# Design review of a minibinder against ribonuclease VapC

The binder covers a broad, mostly helical face of ribonuclease VapC. This surface has two nonpolar patches, one built from isoleucine, leucine and tryptophan, the other from valine, alanine and phenylalanine. Many arginines and a few acidic residues border them. The binder is a helical miniprotein of 86 residues.

Target sequence: MRFLLDTNIVSDARRGGRSPAAEWVRTQRLRALAISAITLLEIDLGIRLKERRDPRAGVVLRRWLDDQVREAFTGRILPVDEAVALRASQLHVLDPMLDMDSLIAATAIAHSLTLVTRNTADFERTGVALLNPWDD

Starting binder sequence: DEVEEEQLAGLSPEQKARRRRYIHMFDYDPYAGLSPERKARHEAQFAALQRRLARARAAGDEDEVDATAQMFLLATPEYMEELERQ

Folding the sequences together gives this model.
């Protein structure tokens, strides 16, 4: 594993083959890619909010999460364990940030992974290695 | 819309901004406007990828698992049609 994908990279894969995130993922061996359990939380929450507005879309998205995302990342969905929790605490001391973002950054740091995200500004003060597929 | 307003009701400005990230996560629909024939074709292509991935895993073929799982992760109607053109 070399890269931890932020939630927006995974959700953006649904935009088809011309998104910079999807194009970048194609250049990688899937075994090099991981996601955090927090990414599952955020995606599942997004699906639950969408299905309240559009139940038919919710069914399609639920199948996408279960049959495509979770299937693809089998064995590479990283838990929020003791090491991640303690690292996230340290990040909150250094910089006020969203709880979900600190857990994702702490996961990347604990596993020595580069965090792939569109929102590099949200993570600049964490010291995590960053890559933005939308940048040159 | 009225459902979005209900989902934000009673939240602080900061809580609203956070919840809006999730409310709008899936505004894009890659299946929007597809004919029944194109939907059926995509379902068949997806089922074929599922079988291919299952066989690769059973055989312990790590390179085939990696290649098939990547296609599986990125599988949308647009992407699957692009692959057929190659």
């Amino acid at each position: 594993m070399r890269f931890l994908l932020d939630t927006n990279i995974v959700s953006d894969a649904r935009r088809g083959g011309r998104s910079p995130a999807a194009e970048w993922v194609r250049t990688q061996r899937l075994r090099a890619l991981a996601i955090s359990a927090i990414t599952l939380l955020e995606i599942d929450l997004g699906i639950r909010l969408k299905e309240r507005r559009d139940p038919r879309a919710g069914v399609v998205l639920r199948r996408w999460l279960d049959d495509q995302v979770r299937e693809a990342f089998t064995g590479r969905i990283l838990p929020v364990d003791e090491a991640v929790a303690l690292r996230a605490s340290q990040l909150h001391v250094l910089d006020p940030m969203l709880d979900m973002d600190s857990l994702i950054a702490a996961t990347a740091i604990a596993h020595s992974l580069t965090l792939v995200t569109r929102n590099t500004a949200d993570f600049e003060r964490t010291g995590v290695a960053l890559l933005n597929p939308w940048d040159d | 819309d009225e459902v979005e307003e209900e989902q934000l009701a009673g939240l602080s400005p900061e809580q609203k901004a956070r919840r809006r990230r999730y409310i709008h996560m899936f505004d894009y629909d890659p299946y929007a406007g597809l004919s029944p024939e194109r939907k059926a074709r995509h379902e068949a292509q997806f089922a074929a990828l599922q079988r291919r991935l299952a066989r690769a895993r059973a055989a312990g073929d790590e390179d085939e698992v990696d290649a098939t799982a990547q296609m599986f992760l990125l599988a949308t109607p647009e992407y699957m049609e692009e692959l057929e053109r190659q």

All structures and binding effects described here come from computation, not from measurement. Each candidate is made from the best design so far, called the template, and compared with it. Edits always refer to binder residues.

## R19F/L74M

With R19F in helix 2 and L74M in helix 4, predicted binding is about the same. Phenylalanine rests on target L49 as the arginine does, and methionine takes over the leucine's place against target A22, V25 and R26. Elsewhere, binder R18 gains salt bridges while the N-terminal region loses contacts. Both new side chains appear to be adequate substitutes, and the starting design remains the template.

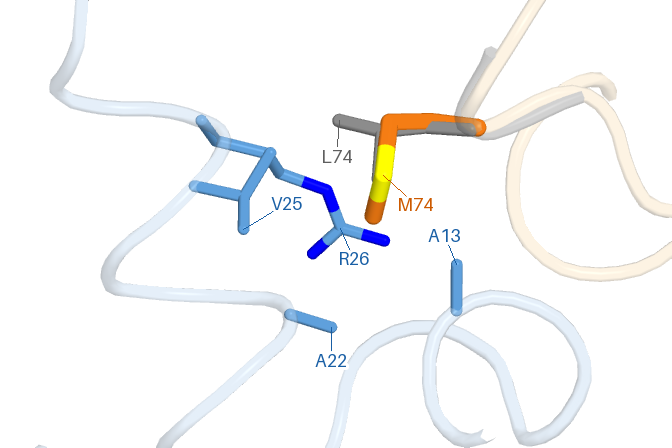
L74M is shown with target A13, A22, V25 and R26, with the old side chain in gray, the new one in orange and target residues in blue. In every panel, a dashed line is a polar contact in that particular model; the description keeps to bonds found in a majority of the models.

## F26I/D66Y

The pair F26I/D66Y is predicted to destabilize the complex. In the loop after helix 2, isoleucine keeps most of the phenylalanine's neighbors, including target I43, I47, L61 and W64. In helix 4, tyrosine lies against target L30 and R31 but lacks the aspartate's hydrogen bonds to their backbone. Either those lost bonds or the branched shape of isoleucine could be responsible. Neither edit is kept.

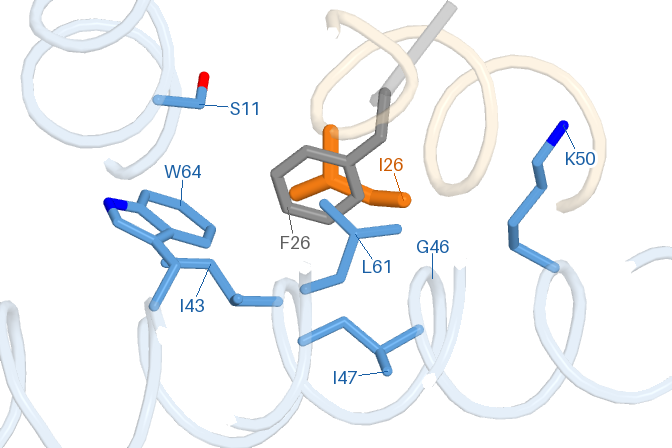
F26I is shown among target S11, I43, G46, I47, K50, L61 and W64.

## D63N

D63N leaves predicted binding essentially unchanged. The helix 4 aspartate forms salt bridges with target R29 and R31, whereas the similarly sized, neutral asparagine hydrogen-bonds to R31. The charge seems dispensable, perhaps because binder E62 also pairs with target R31. The template keeps D63.

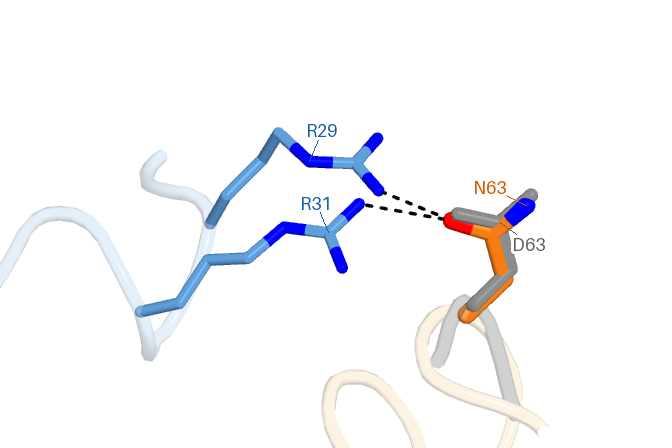
D63N appears beside target R29 and R31.

## L73Q

Predicted binding is weaker with L73Q. The leucine, in helix 4, nestles against target V69, A72 and F73, while glutamine only grazes target V25, L30, L33 and Q68. A polar amide is probably a poor match for this nonpolar patch, where it would give up water for little in return. L73 stays.

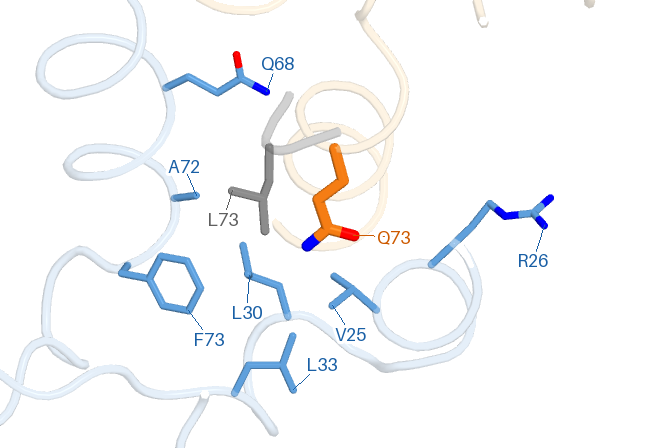
L73Q is drawn with target V25, R26, L30, L33, Q68, A72 and F73.

## F26L

F26L makes little difference to predicted binding. Leucine still reaches target I47, L61 and W64, but gives up the ring's contacts with target R14, I43 and G46. This suggests that the pocket accepts a smaller hydrophobic group and does not require an aromatic one. The edit is not carried forward.

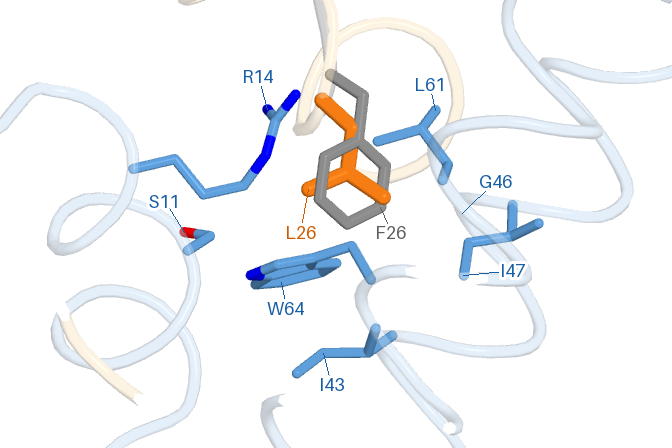
F26L is shown with target S11, R14, I43, G46, I47, L61 and W64.

## P30D/L74E

Together, P30D and L74E are expected to hurt binding. The loop proline leans on target R14, whereas aspartate loses that contact and sits near the like charge of target D54. Glutamate at binder position 74 gains a salt bridge to target R26 but leaves target A22 and V25. Repulsion and lost nonpolar packing may both outweigh the new charge pair. Both edits are dropped.

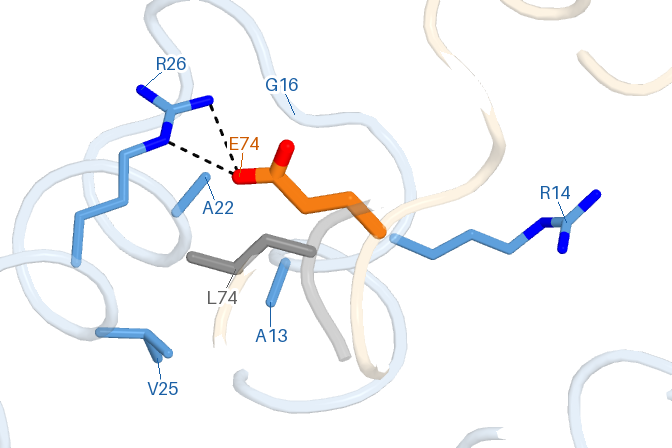
L74E is shown near target A13, R14, G16, A22, V25 and R26.

## F26M

With F26M, predicted binding stays level with the template. Methionine touches target I43, L61 and W64, and no longer meets target R14, G46 or I47. Like leucine, it preserves the contacts with target L61 and W64, which may be the useful part of this pocket. The template retains F26.

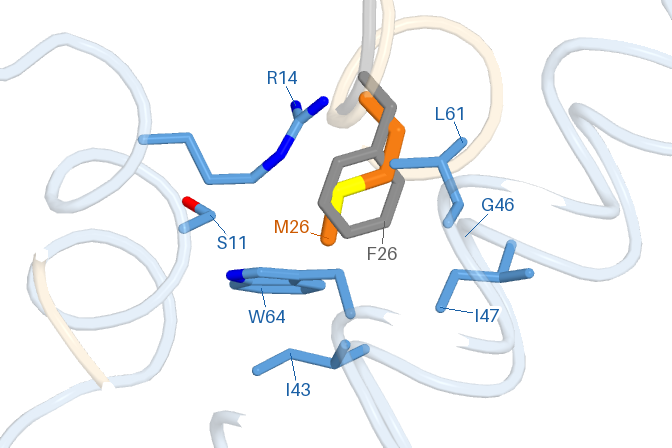
F26M is drawn among target S11, R14, I43, G46, I47, L61 and W64.

## Q7M/H42Y

Predicted binding is stronger with Q7M/H42Y. In helix 1, glutamine contacts target L49 and hydrogen-bonds to its backbone. Methionine gives up that bond and lies across target L49, R52 and R53, plausibly using the nonpolar stems of the arginines. In helix 3, H42 has no stable partner on the target, and tyrosine only brushes target Q68. The contacts point toward methionine, but neither edit is tested alone. This candidate becomes the template.

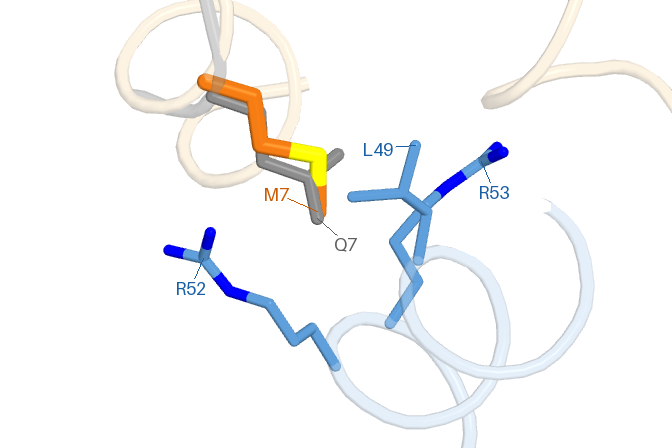
Q7M appears with target L49, R52 and R53.

## R18V/T76G

R18V/T76G reduces predicted binding. The long arginine in helix 2 reaches target L98, which valine scarcely meets. In the loop after helix 4, threonine rests against target R14, and glycine makes no lasting contact. Each edit shortens a contacting side chain, and glycine may also loosen the loop, so either could account for the loss. Neither is adopted.

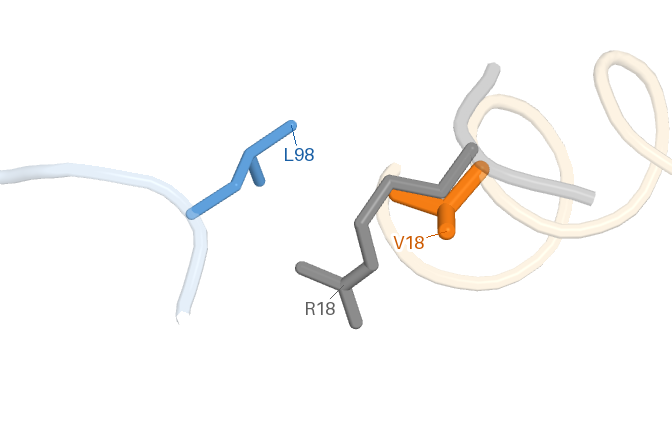
R18V is shown next to target L98.

## H24Y/A69V

The combination H24Y/A69V is predicted to destabilize the complex greatly. In helix 2, histidine and tyrosine alike only skim target R53. In helix 4, valine turns the alanine's light touch on target L30 and A72 into closer packing, while binder R18, F26 and D63 lose contacts elsewhere. Added bulk might shift how the binder sits, but the local contacts do not explain so large a drop. The template is unchanged.

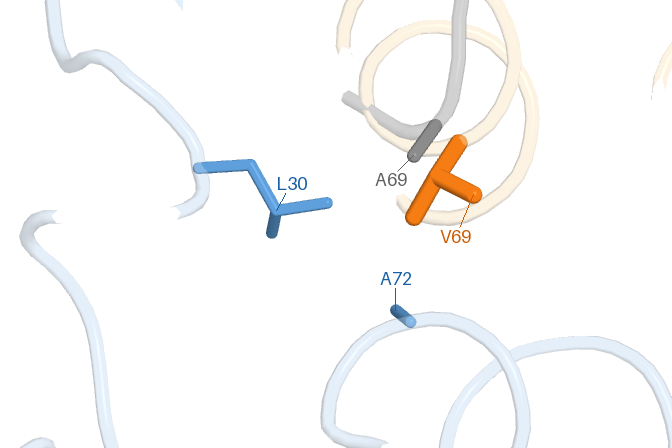
A69V is drawn with target L30 and A72.

## R19M/L74S

With R19M/L74S, predicted binding is weaker. Methionine removes a positive charge that lies near target R52 in this template and settles against target L49, which looks harmless. Serine keeps only target R26 from the leucine's partners, leaving target A22 and V25. As with L74E, losing that nonpolar contact is the likelier cause, although both candidates carry a second edit. The pair is set aside.

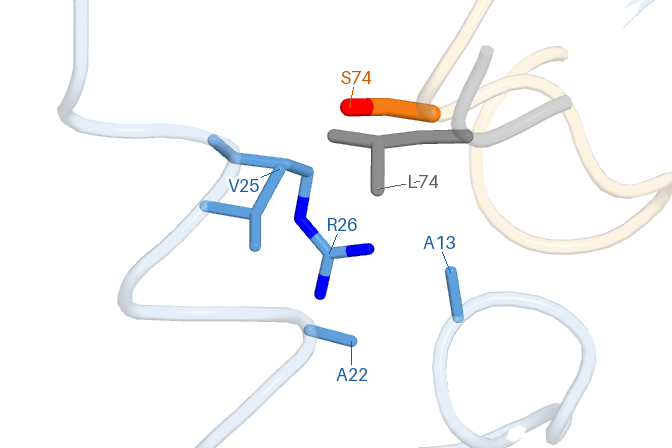
L74S appears with target A13, A22, V25 and R26.

## Y22E/P30E

Y22E/P30E is expected to hurt binding severely. The helix 2 tyrosine hydrogen-bonds to target E42 and lies against both it and target L45. Glutamate keeps only the L45 contact and brings negative charge to a site with an acidic neighbor. At binder position 30, glutamate trades the proline's packing on target R14 for a faint contact with target R15. Both losses may contribute, and neither edit is kept.

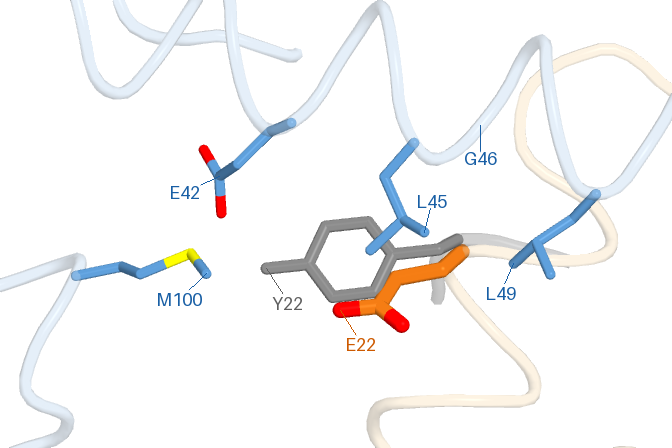
Y22E is shown with target E42, L45, G46, L49 and M100.

## F72S

F72S is predicted to stabilize the complex. The helix 4 phenylalanine lies against target D67, Q68 and E71. Serine gives up that packing but retains the hydrogen bond from its own backbone to target Q68. A large aromatic ring probably suits this polar, acidic stretch poorly, so its contacts may cost more than they provide. F72S joins Q7M/H42Y in the template.

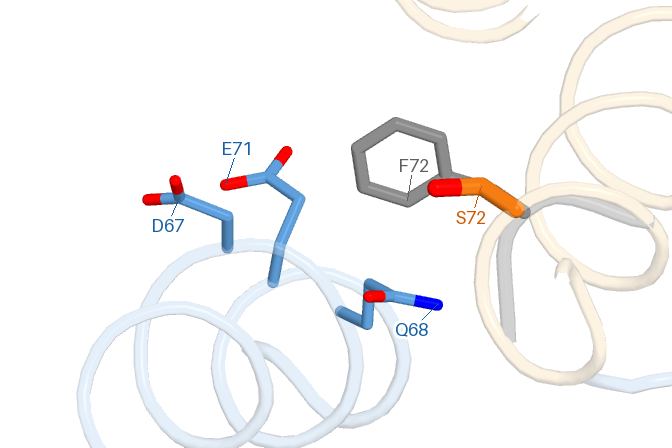
F72S is drawn beside target D67, Q68 and E71.

## A69G

Predicted binding is effectively unchanged by A69G. Alanine and glycine both make only glancing contact with target L30 and A72, while nearby binder D66 shifts its packing from target L30 to R31. The methyl group seems to add little to the interface. The template keeps A69.

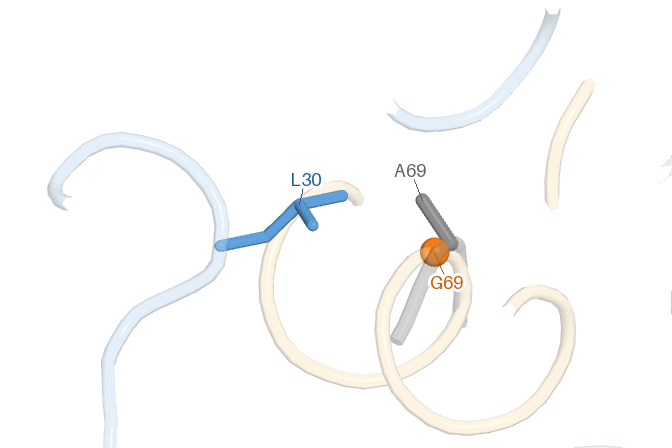
A69G is shown near target L30.

## P30L/S72G

P30L/S72G weakens predicted binding. Leucine maintains the proline's contact with target R14, although binder F26 and Y28 lose interactions with that arginine. Glycine loses the backbone hydrogen bond to target Q68 and only brushes target W64 and Q68. Removing a loop proline and putting glycine in a helix can each add flexibility, which may explain these losses. Both edits are discarded.

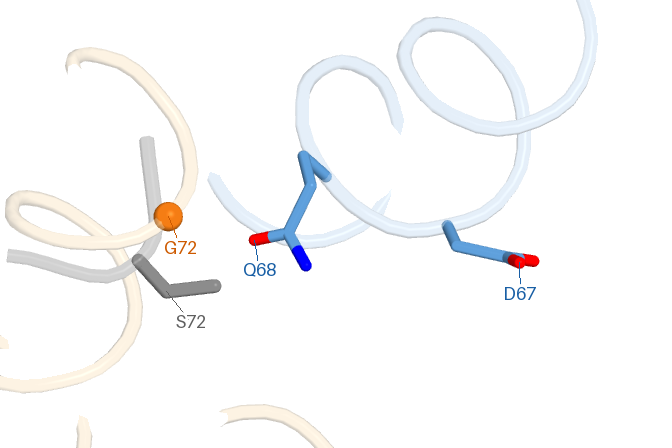
S72G appears beside target D67 and Q68.

## F46L/S72I

With F46L/S72I, predicted binding holds roughly steady. Leucine in helix 3 contacts target Q68 just as the phenylalanine does. Isoleucine keeps the backbone hydrogen bond to target Q68 and adds packing against it. Binder position 72 therefore seems able to take a nonpolar side chain, perhaps because this one does not press on target D67 and E71 as the original ring does. The template stays as it is.

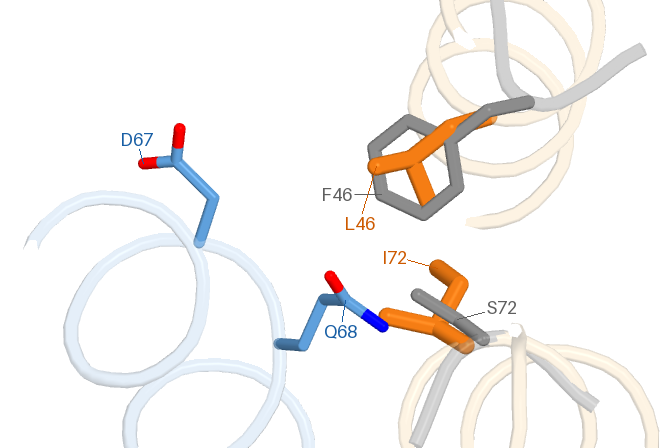
S72I and F46L are shown with target D67 and Q68.

## R57D/A75Y

Predicted binding is much weaker with R57D/A75Y. The helix 3 arginine forms a salt bridge with target E71, and the oppositely charged aspartate finds no steady partner. In the loop after helix 4, tyrosine loses the alanine's backbone hydrogen bond to target Q68 and hardly touches that residue. Charge reversal and added bulk are both plausible causes. Neither edit is carried forward.

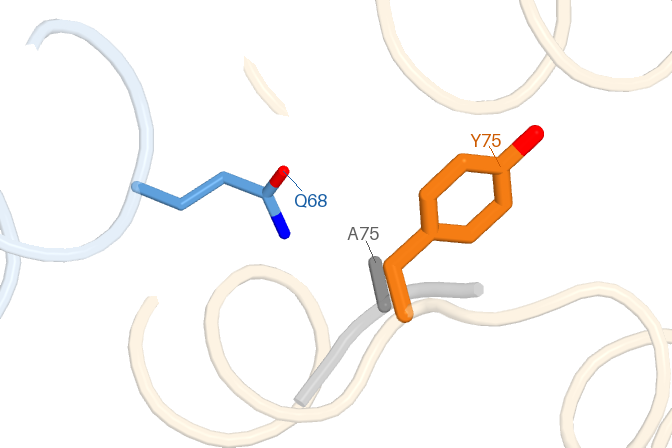
A75Y is drawn next to target Q68.

## The final design: Q7M/H42Y/F72S

The best design overall carries Q7M/H42Y/F72S. Its predicted binding is far stronger than that of the starting design, and its interface is modelled with confidence.

Final binder sequence: DEVEEEMLAGLSPEQKARRRRYIHMFDYDPYAGLSPERKARYEAQFAALQRRLARARAAGDEDEVDATAQMSLLATPEYMEELERQ

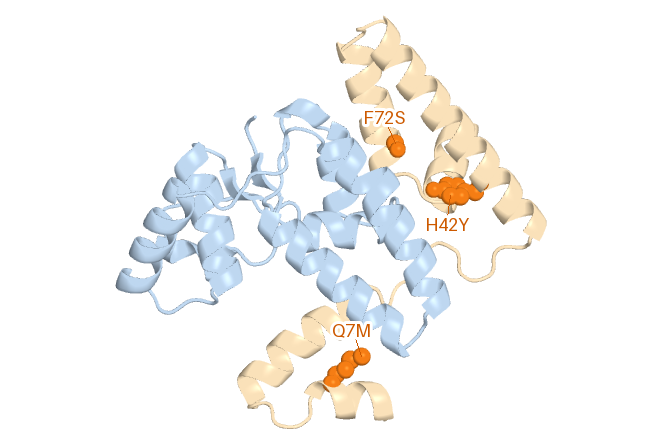
The whole final complex is shown with the target in pale blue, the binder in pale orange and the side chains that differ from the start as orange spheres.

## What this target wants from a binder

The predictions favor hydrophobic side chains on both nonpolar patches. Binder position 26 can use phenylalanine, leucine or methionine against target L61 and W64. Leucine is preferred to glutamine at binder position 73, and paired edits suggest leucine or methionine at 74, avoiding serine and glutamate. At the edge of the site, binder M7 across target L49 and R52 is favored in combination with binder Y42.

Along target D67, Q68 and E71, the predictions favor serine over phenylalanine at binder position 72, with isoleucine tolerated alongside F46L. The backbone hydrogen bonds from binder positions 72 and 75 to target Q68 appear worth preserving. So do binder Y22 against target E42, binder R57 against target E71, and binder D66 against the target backbone near R31, though all this evidence comes from paired edits. The charge on binder D63 appears optional.

The predictions disfavor candidates with acidic residues at binder positions 22, 30 or 57, added bulk at 24 and 69 together, or shortened side chains at 18 and 76 together. Despite the target's many arginines, no candidate that adds an acidic residue improves predicted binding. The favored binder keeps the nonpolar patches covered, preserves its well-placed polar contacts and avoids a large ring at position 72.